Our target is the DUF3297 domain-containing protein from Variovorax, with this sequence: MTEANPIPPLPDHLSIDPRSPHYLAGVFEHDIGIRFNDKERGDVEEYCISEGWIKVPAGKTLDRKGKPLLIKLKGKVEAFYR
Our starting binder is an antibody Fv, numbered straight along each chain as shown: VH: QVQLVQSGAEVKKPGSSVKVSCKASGYTFSVYEMHWVRQAPGQGLEWIGYISPDFGDIEYNQKFKDKATITADESTNTAYMELSSLRSEDTAVYYCARYQYFFKYWGQGTLVTVSS VL: DIQMTQSPSTLSASVGDRVTITCSASSSVSILHWYQQKPGKAPKLLIYTVSSLLSGVPARFSGSGSGTEFTLTISSLQPDDFATYYCHQKYGYYSTFGQGTKVEVK

Structure prediction before any mutation:
């Protein structure tokens, strides 16, 4: 039986975009939960706990590069592993 | 932890319909997209569409929009996909998969066989 | 819609071989994933966001690429690696898989 290494702590600022300086490999493979104003959201692409915001798709709208248009929502942010 | 358990295999006649279920556990069902992917015998994976249960937000691959109907029941944490007007070409394994950044969690697959 | 074309469709290889599978997109994509599938089983995530290895995936697997061209490499093929591999991307809200690359015993 092989014990896994401890799961790394979730950072204050995290982005799924691998071009972002806030991309952190190794956290996304775990089941991450994100609450915004005490309600869980499944569509969060970037968050910052200390600054208090998340970035989420704005409906089905795309930006000029054909990616989902992201909007920043300010509020209380919590991140946790499930 | 996260589990997706699909309904059992189905054998159907041409022209009938079938409804495949995917019961989710271990996460907040309503806030994550549930996707459906098919795989015909010996073929690759084809994305069918998804539902986001909270909003009933649904998207289909254009190929399947007149074939598949995706629904969800938040009270039972179950997603459904109904296939109508079945033809032999609809014979495939159908998977549900939960999306968060990618498809990490998949159901075991449901074989639907359409035979005359 | 973005089309994803994998090359080759089938690859015959021996244990110990270096295997390279390519995935070409019809338009630029920034995020691409790789899945492994064995017969009778659901696909299994292998590499996410181009090059990030899922925990528990052997270090012989690697991913690279950008723009429209992406590669999955197995540095020294092992018996457990005979499988079919799929690339996957999400453009807007639509997901697309490559048609698959079957890696089989020579």
């Amino acid at each position: 039986m092989t014990e896994a290494n401890p799961i790394p702590p979730l950072p204050d600022h995290l982005s799924i975009d691998p071009r972002s300086p806030h991309y952190l490999a190794g956290v996304f493979e775990h089941d991450i939960g994100i609450r915004f104003n005490d309600k869980e959201r499944g569509d969060v692409e970037e968050y910052c706990i200390s600054e208090g915001w998340i970035k989420v798709p704005a409906g089905k709208t795309l930006d000029r590069k054909g990616k989902p248009l992201l909007i920043k929502l300010k509020g209380k942010v919590e991140a946790f592993y499930r | 932890q996260v589990q997706l358990v699909q309904s059992g295999a189905e054998v159907k006649k041409p022209g009938s319909s079938v409804k495949v279920s995917c019961k989710a556990s271990g996460y907040t069902f309503s806030v994550y997209e549930m996707h459906w992917v098919r795989q015909a015998p010996g073929q690759g994976l084809e994305w069918i569409g998804y539902i986001s249960p909270d909003f009933g937000d649904i998207e289909y691959n254009q190929k399947f929009k007149d074939k598949a109907t995706i629904t969800a029941d938040e009270s039972t944490n179950t997603a459904y996909m109904e296939l109508s007007s079945l033809r032999s070409e609809d014979t495939a394994v159908y998977y549900c998969a939960r999306y968060q950044y990618f498809f990490k969690y998949w159901g075991q697959g449901t074989l639907v066989t359409v035979s005359s | 819609d973005i089309q994803m074309t994998q090359s080759p469709s089938t690859l015959s290889a021996s244990v110990g071989d270096r295997v390279t599978i390519t995935c070409s997109a019809s338009s630029s994509v920034s995020i691409l994933h790789w899945y492994q599938q064995k017969p009778g089983k659901a696909p299994k995530l292998l590499i996410y966001t181009v090059s990030s290895l899922l925990s528990g995936v052997p270090a012989r697997f690697s991913g690279s690429g950008s723009g429209t061209e992406f590669t999955l490499t197995i540095s020294s093929l092992q018996p457990d690696d005979f499988a079919t591999y799929y690339c996957h991307q999400k453009y807007g809200y639509y997901s697309t898989f490559g048609q698959g690359t079957k890696v089989e015993v020579k």
Every structure and every outcome here is computed, and nobody has yet tested any of these effects at the bench.

We begin with two light-chain mutations in CDR-L3, Gly92 to Leu and Tyr93 to Ser. This variant is predicted to engage the target about as strongly as the parent does, so the parent stays. Tyr93 lies against the target's Gly59, Lys60 and Pro68 and hydrogen-bonds to the Gly59 backbone; Ser93 has no steady contact. Leu92, where glycine offered almost nothing, now covers Lys60, Leu62 and Pro68. Perhaps the new greasy contact offsets the lost ring.

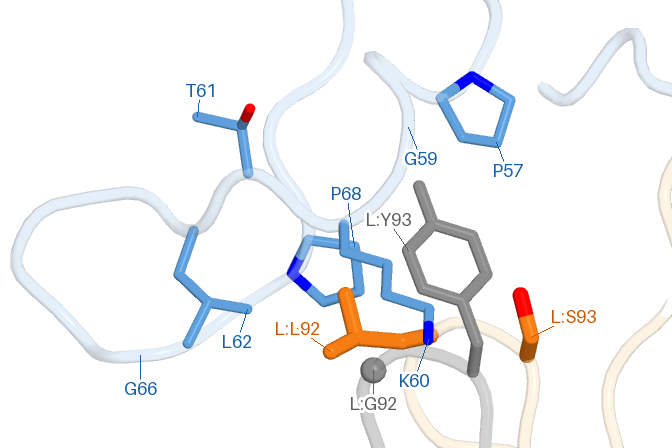
Light-chain Gly92 to Leu and Tyr93 to Ser near target Gly59, Lys60, Leu62 and Pro68, with old side chains gray, new ones orange and the target's residues blue. In every panel, a dashed line is a polar contact in that particular model; the discussion ignores those that don't recur across predictions.

Next, on the heavy chain, come Asp57 to Ser in CDR-H2 and Tyr101 to Lys in CDR-H3. Under this variant, interaction with the target is expected to be essentially unaffected, and the parent stays. Asp57 forms a salt bridge with the target's Lys60, and Ser57 cannot. Tyr101 sits against Ile16 and Phe28 and hydrogen-bonds to the Val44 backbone; Lys101 keeps Phe28 and bonds to the Ile16 backbone instead. Heavy-chain Glu59 still pairs with Lys60, which may cushion the loss of Asp57.

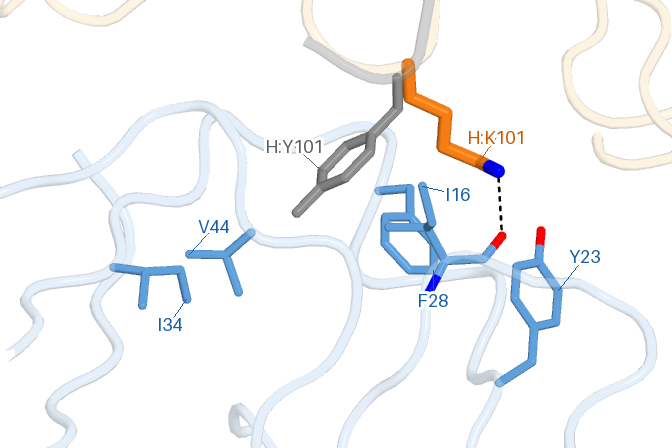
Heavy-chain Tyr101 to Lys beside target Ile16, Phe28 and Val44.

Now heavy-chain Tyr27 to Trp, in CDR-H1, with light-chain Tyr48 to Thr, a framework position. On this binder, the pair is predicted to bind the target much like the parent, which we keep. Trp27 still stacks against the target's Arg82, as Tyr27 does. Tyr48 contacts Phe28 and hydrogen-bonds to the Gly26 backbone, whereas Thr48 reaches neither. The contacts don't tell us why that loss costs so little.

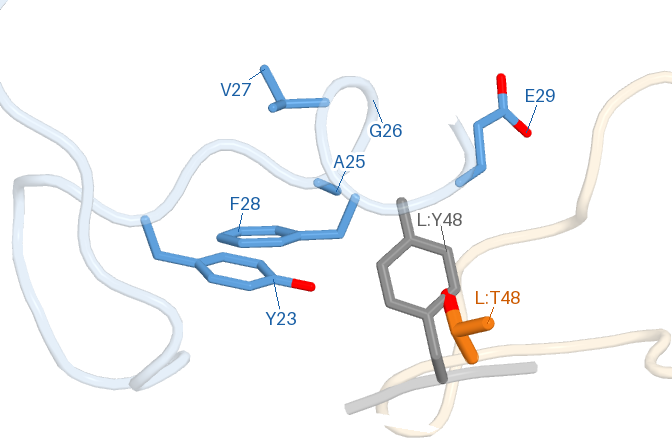
Light-chain Tyr48 to Thr near target Gly26 and Phe28.

It is heavy-chain Val31 to His, in CDR-H1, and light-chain Thr49 to Ile, in CDR-L2, that we evaluate next, and the result is predicted to be about as tight a binder as the parent. The parent stays. Val31 touches the target's Glu40 and shares a backbone-to-backbone hydrogen bond with Gly42; His31 turns to Arg82 instead. Thr49 hydrogen-bonds to Tyr23, while Ile49 gives that up for wider contact with Ile16, Pro18, Tyr23 and Phe28. Both positions seem to swap one kind of contact for another.

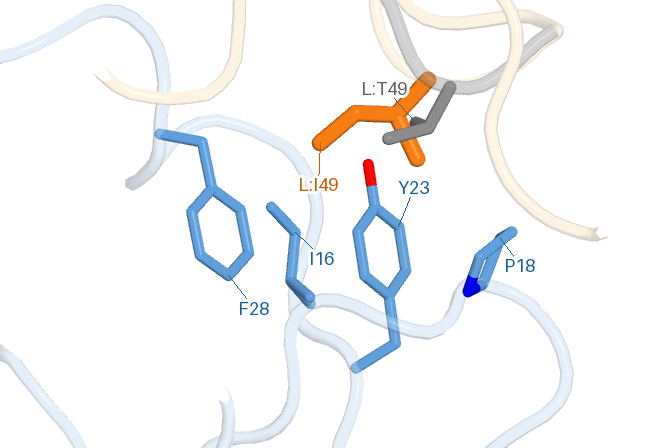
Light-chain Thr49 to Ile facing target Ile16, Pro18, Tyr23 and Phe28.

Here are two more heavy-chain mutations, Val31 to Glu in CDR-H1 and Tyr105 to His in CDR-H3. The variant is predicted to engage the target about as strongly as the parent does, and the parent stays. Glu31 gains a salt bridge with the target's Arg82 but sits close to Glu40, another acid. Tyr105 only grazes Asp31, and His105 holds no steady contact. The whole modelled pose also shifts, so we should be cautious, but attraction to Arg82 and repulsion from Glu40 may roughly cancel.

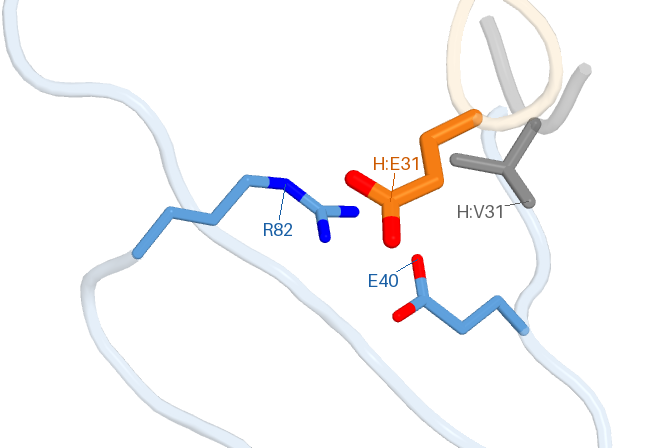
Heavy-chain Val31 to Glu by target Glu40 and Arg82, with the old binder laid onto the new pose.

We return to two familiar sites: heavy-chain Tyr27 to Val and light-chain Tyr48 to His. Under this variant, interaction with the target is expected to be largely unaffected, so the parent is unchanged. Val27 is too small to keep more than a faint touch on the target's Arg82. His48 holds on to Phe28 but loses the hydrogen bond to the Gly26 backbone. Heavy-chain Tyr101 and Tyr105 pick up contacts with Ile32 and Asp31, which may compensate.

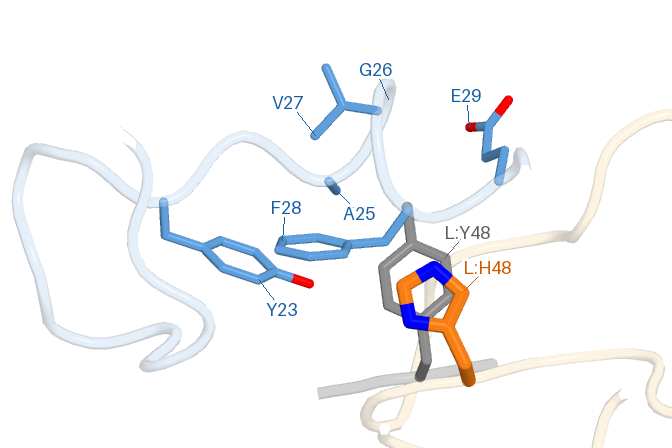
Light-chain Tyr48 to His near target Gly26 and Phe28.

Now heavy-chain Tyr101 to Trp, in CDR-H3, with light-chain Tyr91 to His, in CDR-L3. Together on this binder, they are predicted to bind the target more tightly, and both carry forward into a new parent. Trp101 keeps Ile16, Phe28 and the hydrogen bond to the Val44 backbone, and adds Ile32. His91 stays against Gly66, as the tyrosine did. The larger aromatic surface at 101 is a likely contributor, though the pair is never separated.

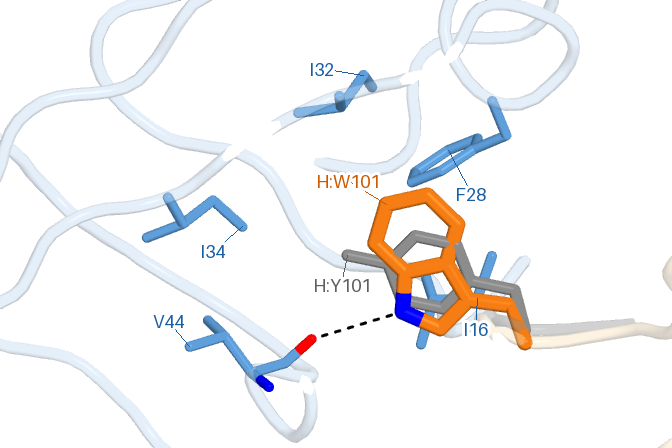
Heavy-chain Tyr101 to Trp among target Ile16, Phe28, Ile32 and Val44.

It is heavy-chain Gly26 to Asp, in CDR-H1, and light-chain Ser52 to Ala, in CDR-L2, that we evaluate now, and the result is predicted to be about as tight a binder as the parent. The parent stays. Asp26 finds no steady partner. Ser52 hydrogen-bonds to the target's Tyr23, and Ala52, lacking a hydroxyl, merely brushes it. That single bond is apparently not decisive here.

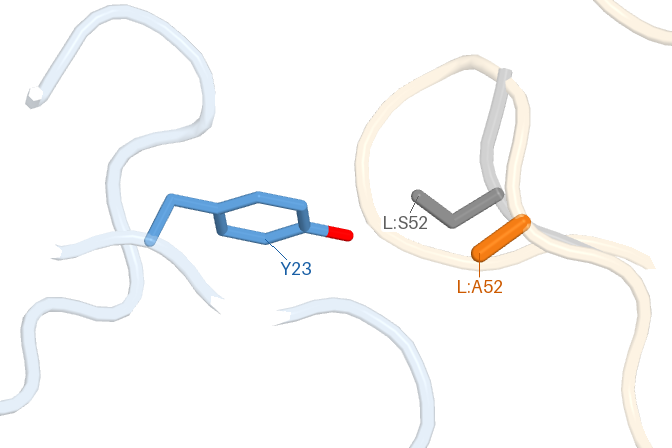
Light-chain Ser52 to Ala beside target Tyr23.

Next we pair heavy-chain Tyr50 to Ala, in CDR-H2, with light-chain Leu54 to Ile, in CDR-L2. The variant is predicted to engage the target about as strongly as the parent does, and the parent stays. Tyr50 has only a slight contact with the target's Lys60, so Ala50 has little to lose. Ile54 rests against Glu29 just as Leu54 does, being a similar size and equally greasy.

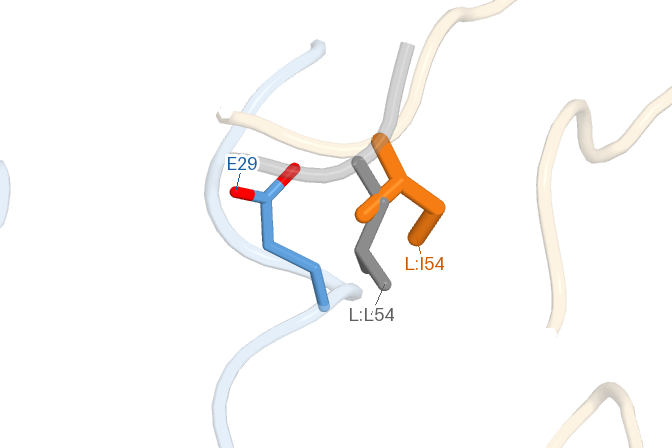
Light-chain Leu54 to Ile against target Glu29.

Two heavy-chain mutations follow, Tyr32 to Thr in CDR-H1 and Trp101 to Met in CDR-H3. Under this variant, interaction with the target is expected to be disfavoured, and the parent stays. Tyr32 hydrogen-bonds to the target's Glu40 and Arg82 and lies against Glu40 and Gly42; Thr32 reaches none of them. Met101 keeps Phe28 and meets Tyr23, but loses Ile16, Ile32 and the Val44 backbone bond. Losing two aromatic side chains probably hurts, though we can't say which matters more.

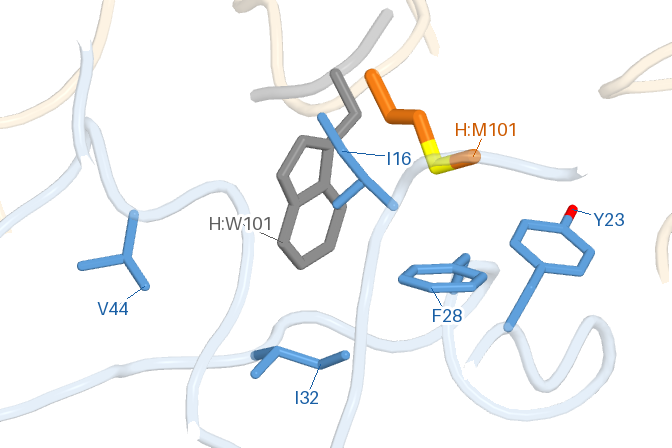
Heavy-chain Trp101 to Met near target Ile16, Tyr23, Phe28, Ile32 and Val44.

Now heavy-chain Tyr32 to Arg, with light-chain Tyr48 to His again. On this binder, the pair is predicted to bind the target more loosely, so the parent stays. Arg32 does gain a salt bridge with the target's Asp31 and a hydrogen bond to the Ile32 backbone, but it crowds Arg82, which carries the same charge. His48 keeps Phe28 and loses the Gly26 bond, as before. That repulsion at 32 is a plausible cost, not an isolated one.

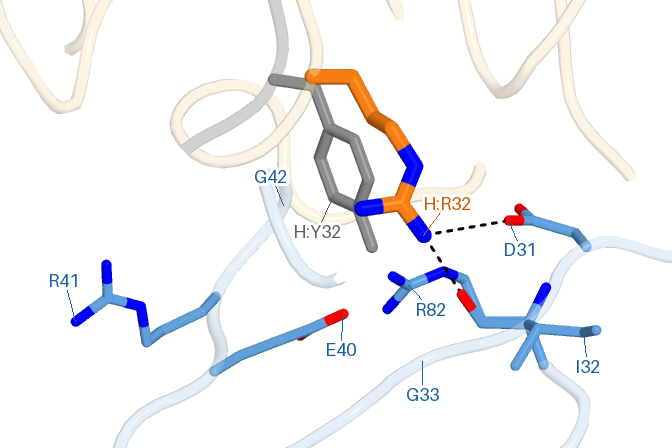
Heavy-chain Tyr32 to Arg among target Asp31, Ile32, Glu40, Gly42 and Arg82.

It is light-chain His91 to Asp and Tyr93 to Ile, both in CDR-L3, that we evaluate next, and the result is predicted to be about as tight a binder as the parent. The parent stays. His91 sits on the target's Gly66, while Asp91 has only marginal contact there. Ile93 covers Lys60 much as Tyr93 does. Heavy-chain Asp54 also gains a salt bridge with Lys39, which may help balance the books.

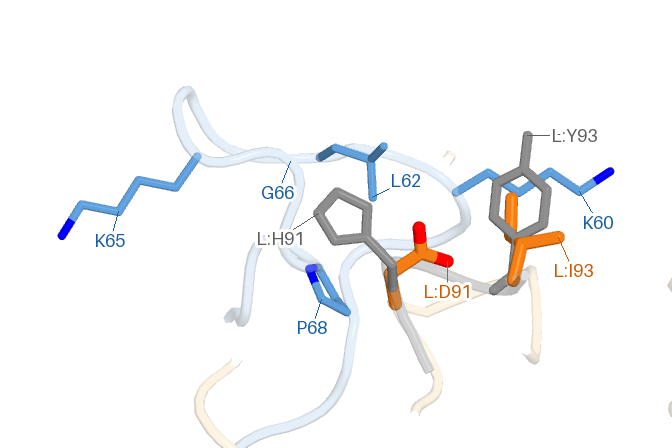
Light-chain His91 to Asp and Tyr93 to Ile near target Lys60, Leu62, Gly66 and Pro68.

On the light chain again, we take Leu54 to Met in CDR-L2 and Gly92 to Ala in CDR-L3. This variant is predicted to engage the target more strongly than the parent does, and both mutations carry forward. Met54 stays against the target's Glu29. Ala92 gives up a backbone-to-backbone hydrogen bond with Gly66 but now touches Leu62. That small greasy contact may help, yet the changes are modest and don't fully explain the gain.

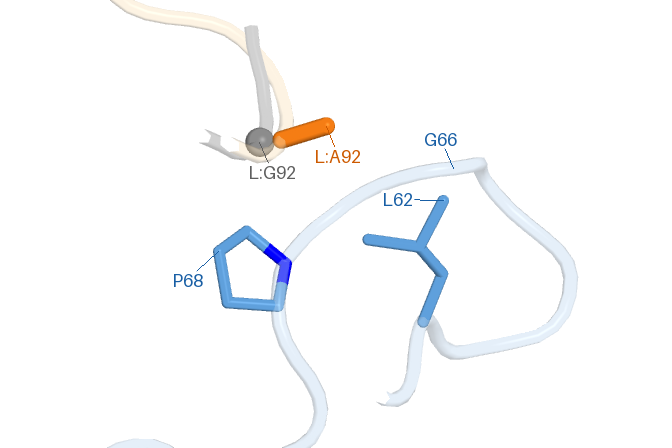
Light-chain Gly92 to Ala near target Leu62 and Gly66.

Next come light-chain Ile31 to Trp, in CDR-L1, and Tyr93 to Val, in CDR-L3. Under this variant, interaction with the target is expected to be favoured, and both mutations join the parent. Ile31 touches only the target's Pro18; Trp31 spreads over Ile16, Asp17 and Pro18. Val93 still covers Gly59 and Lys60 but loses the hydrogen bond to the Gly59 backbone. The broader surface at 31 is the likelier benefit, though the two are not tested apart.

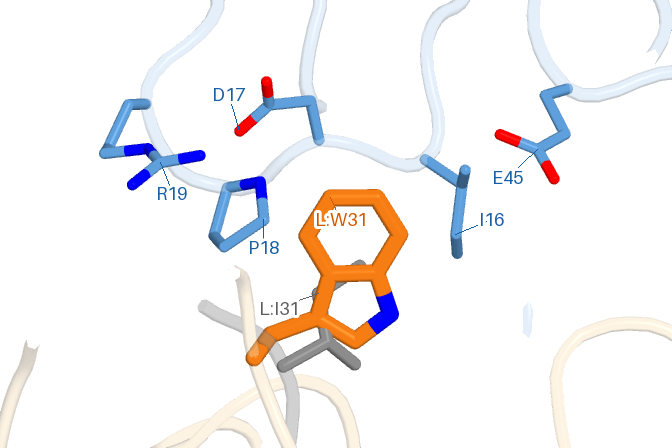
Light-chain Ile31 to Trp over target Ile16, Asp17 and Pro18.

Now heavy-chain Glu59 to His, in CDR-H2, with light-chain Ser55 to Asp, in CDR-L2. On this binder, the pair is predicted to bind the target much like the parent, which stays. Glu59 has a salt bridge with the target's Lys60; His59 keeps contact but not that charge pairing. Ser55 hydrogen-bonds to Glu29 through its backbone, and Asp55 only rests against it. The surviving contacts may be enough to hold things level.

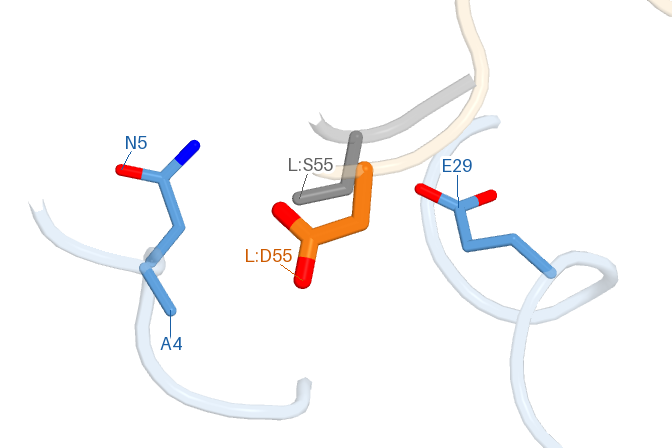
Light-chain Ser55 to Asp near target Glu29.

It is heavy-chain Gln100 to Ile and Trp101 to Leu, neighbours in CDR-H3, that we evaluate here, and the result is predicted to be a far looser binder of the target than the parent. The parent stays. Gln100 hydrogen-bonds to the target's Ile32 backbone, which Ile100 cannot do with its side chain. Leu101 keeps Ile16 and Phe28 but loses Ile32 and the Val44 backbone bond. Swapping two polar-capable side chains for purely greasy ones likely explains much of the drop, with the shares unknown.

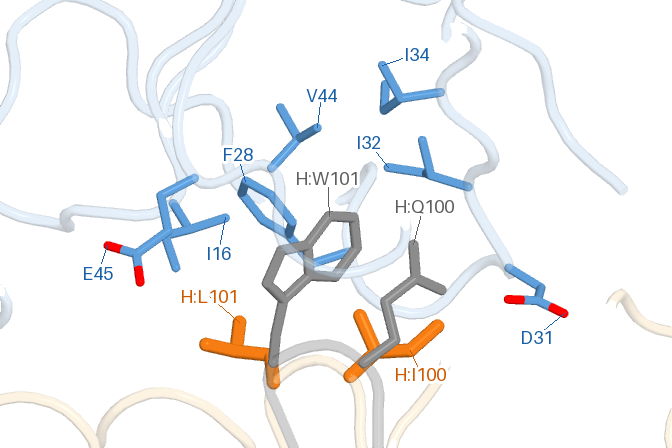
Heavy-chain Gln100 to Ile and Trp101 to Leu near target Ile16, Phe28, Ile32 and Val44.

We turn to heavy-chain Arg98 to Asn, in CDR-H3, and light-chain Thr49 to Val, in CDR-L2. The variant is predicted to engage the target about as strongly as the parent does, and the parent stays. Arg98 pairs with the target's Asp31 but sits near the like-charged Arg82; Asn98 contacts neither steadily. Heavy-chain Tyr105 takes up Asp31 instead, perhaps covering the loss. Val49 keeps Ile16, Pro18 and Tyr23, without the hydrogen bond to Tyr23.

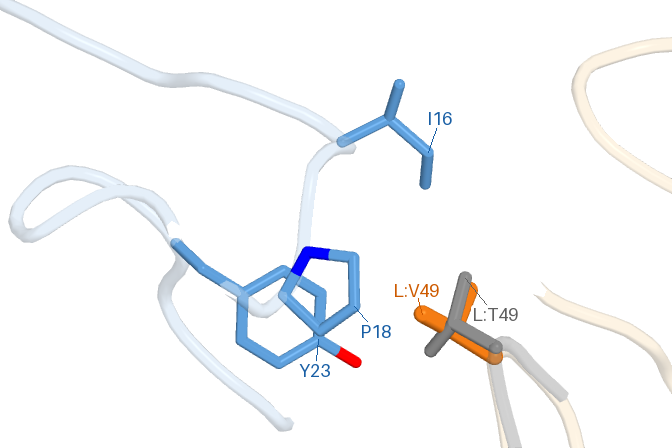
Light-chain Thr49 to Val against target Ile16, Pro18 and Tyr23.

Then two light-chain mutations in CDR-L2, Leu53 to Asn and Ser55 to His. Under this variant, interaction with the target is expected to be about unaffected, and the parent stays. Residue 53 only skims the target's Glu29 either way. His55 keeps the hydrogen bond to Glu29, which makes sense because the backbone supplies it, whatever the side chain.

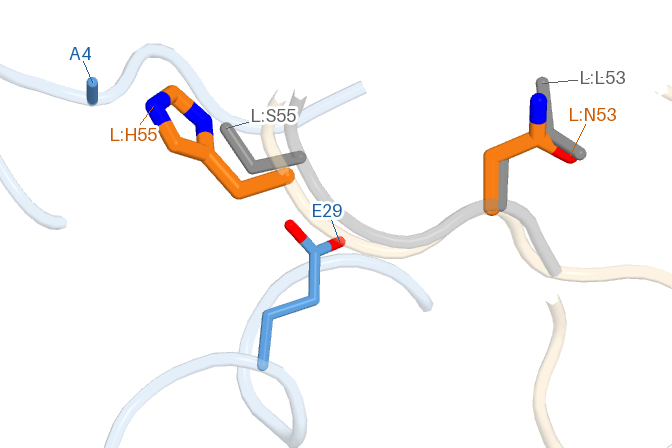
Light-chain Leu53 to Asn and Ser55 to His near target Glu29.

So the best design carries heavy-chain Tyr101 to Trp, and light-chain Ile31 to Trp, Leu54 to Met, Tyr91 to His, Gly92 to Ala and Tyr93 to Val. It is predicted to bind far better than the starting binder, with a confidently modelled interface: VH: QVQLVQSGAEVKKPGSSVKVSCKASGYTFSVYEMHWVRQAPGQGLEWIGYISPDFGDIEYNQKFKDKATITADESTNTAYMELSSLRSEDTAVYYCARYQWFFKYWGQGTLVTVSS VL: DIQMTQSPSTLSASVGDRVTITCSASSSVSWLHWYQQKPGKAPKLLIYTVSSLMSGVPARFSGSGSGTEFTLTISSLQPDDFATYYCHQKHAVYSTFGQGTKVEVK

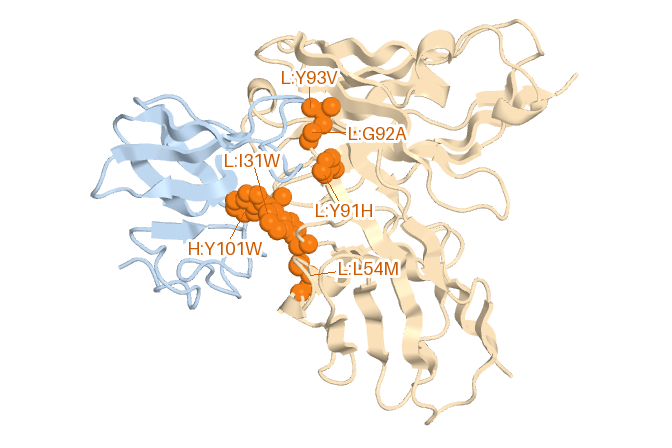
The whole final complex, target pale blue and binder pale orange, with the side chains that differ from the start as orange spheres.

What does this target want from a binder? The predictions favor a broad aromatic at heavy-chain 101, filling the patch of Ile16, Phe28 and Ile32 while bonding to the Val44 backbone. Tryptophan appears in a gain there; methionine and leucine appear in losses, always alongside a second mutation. Lysine came out level with the original tyrosine, so the site is not strictly aromatic.

They also favor keeping heavy-chain Tyr32, which serves Glu40 and Arg82 together. Threonine and arginine there both came with weaker predictions, and a positive charge facing Arg82 looks unwise. Heavy-chain Gln100, with its bond to the Ile32 backbone, is worth keeping too, though its own share is unproven.

On the light chain, a large aromatic at 31 suits the Ile16 to Pro18 stretch, and small or medium greasy side chains at 92 and 93 suit the surface around Lys60 and Leu62. Methionine at 54 fits beside Glu29. Each of these gains arrived in a pair, so we hold them loosely.

Elsewhere the target looks forgiving. Heavy-chain 27, 31, 57, 59 and 98, and light-chain 48, 49, 52 and 55, all accept changes with little predicted effect, even when a salt bridge or hydrogen bond disappears. The advice, then, is to protect the heavy-chain centre first, and avoid trading its aromatic, hydrogen-bonding side chains for small or purely greasy ones.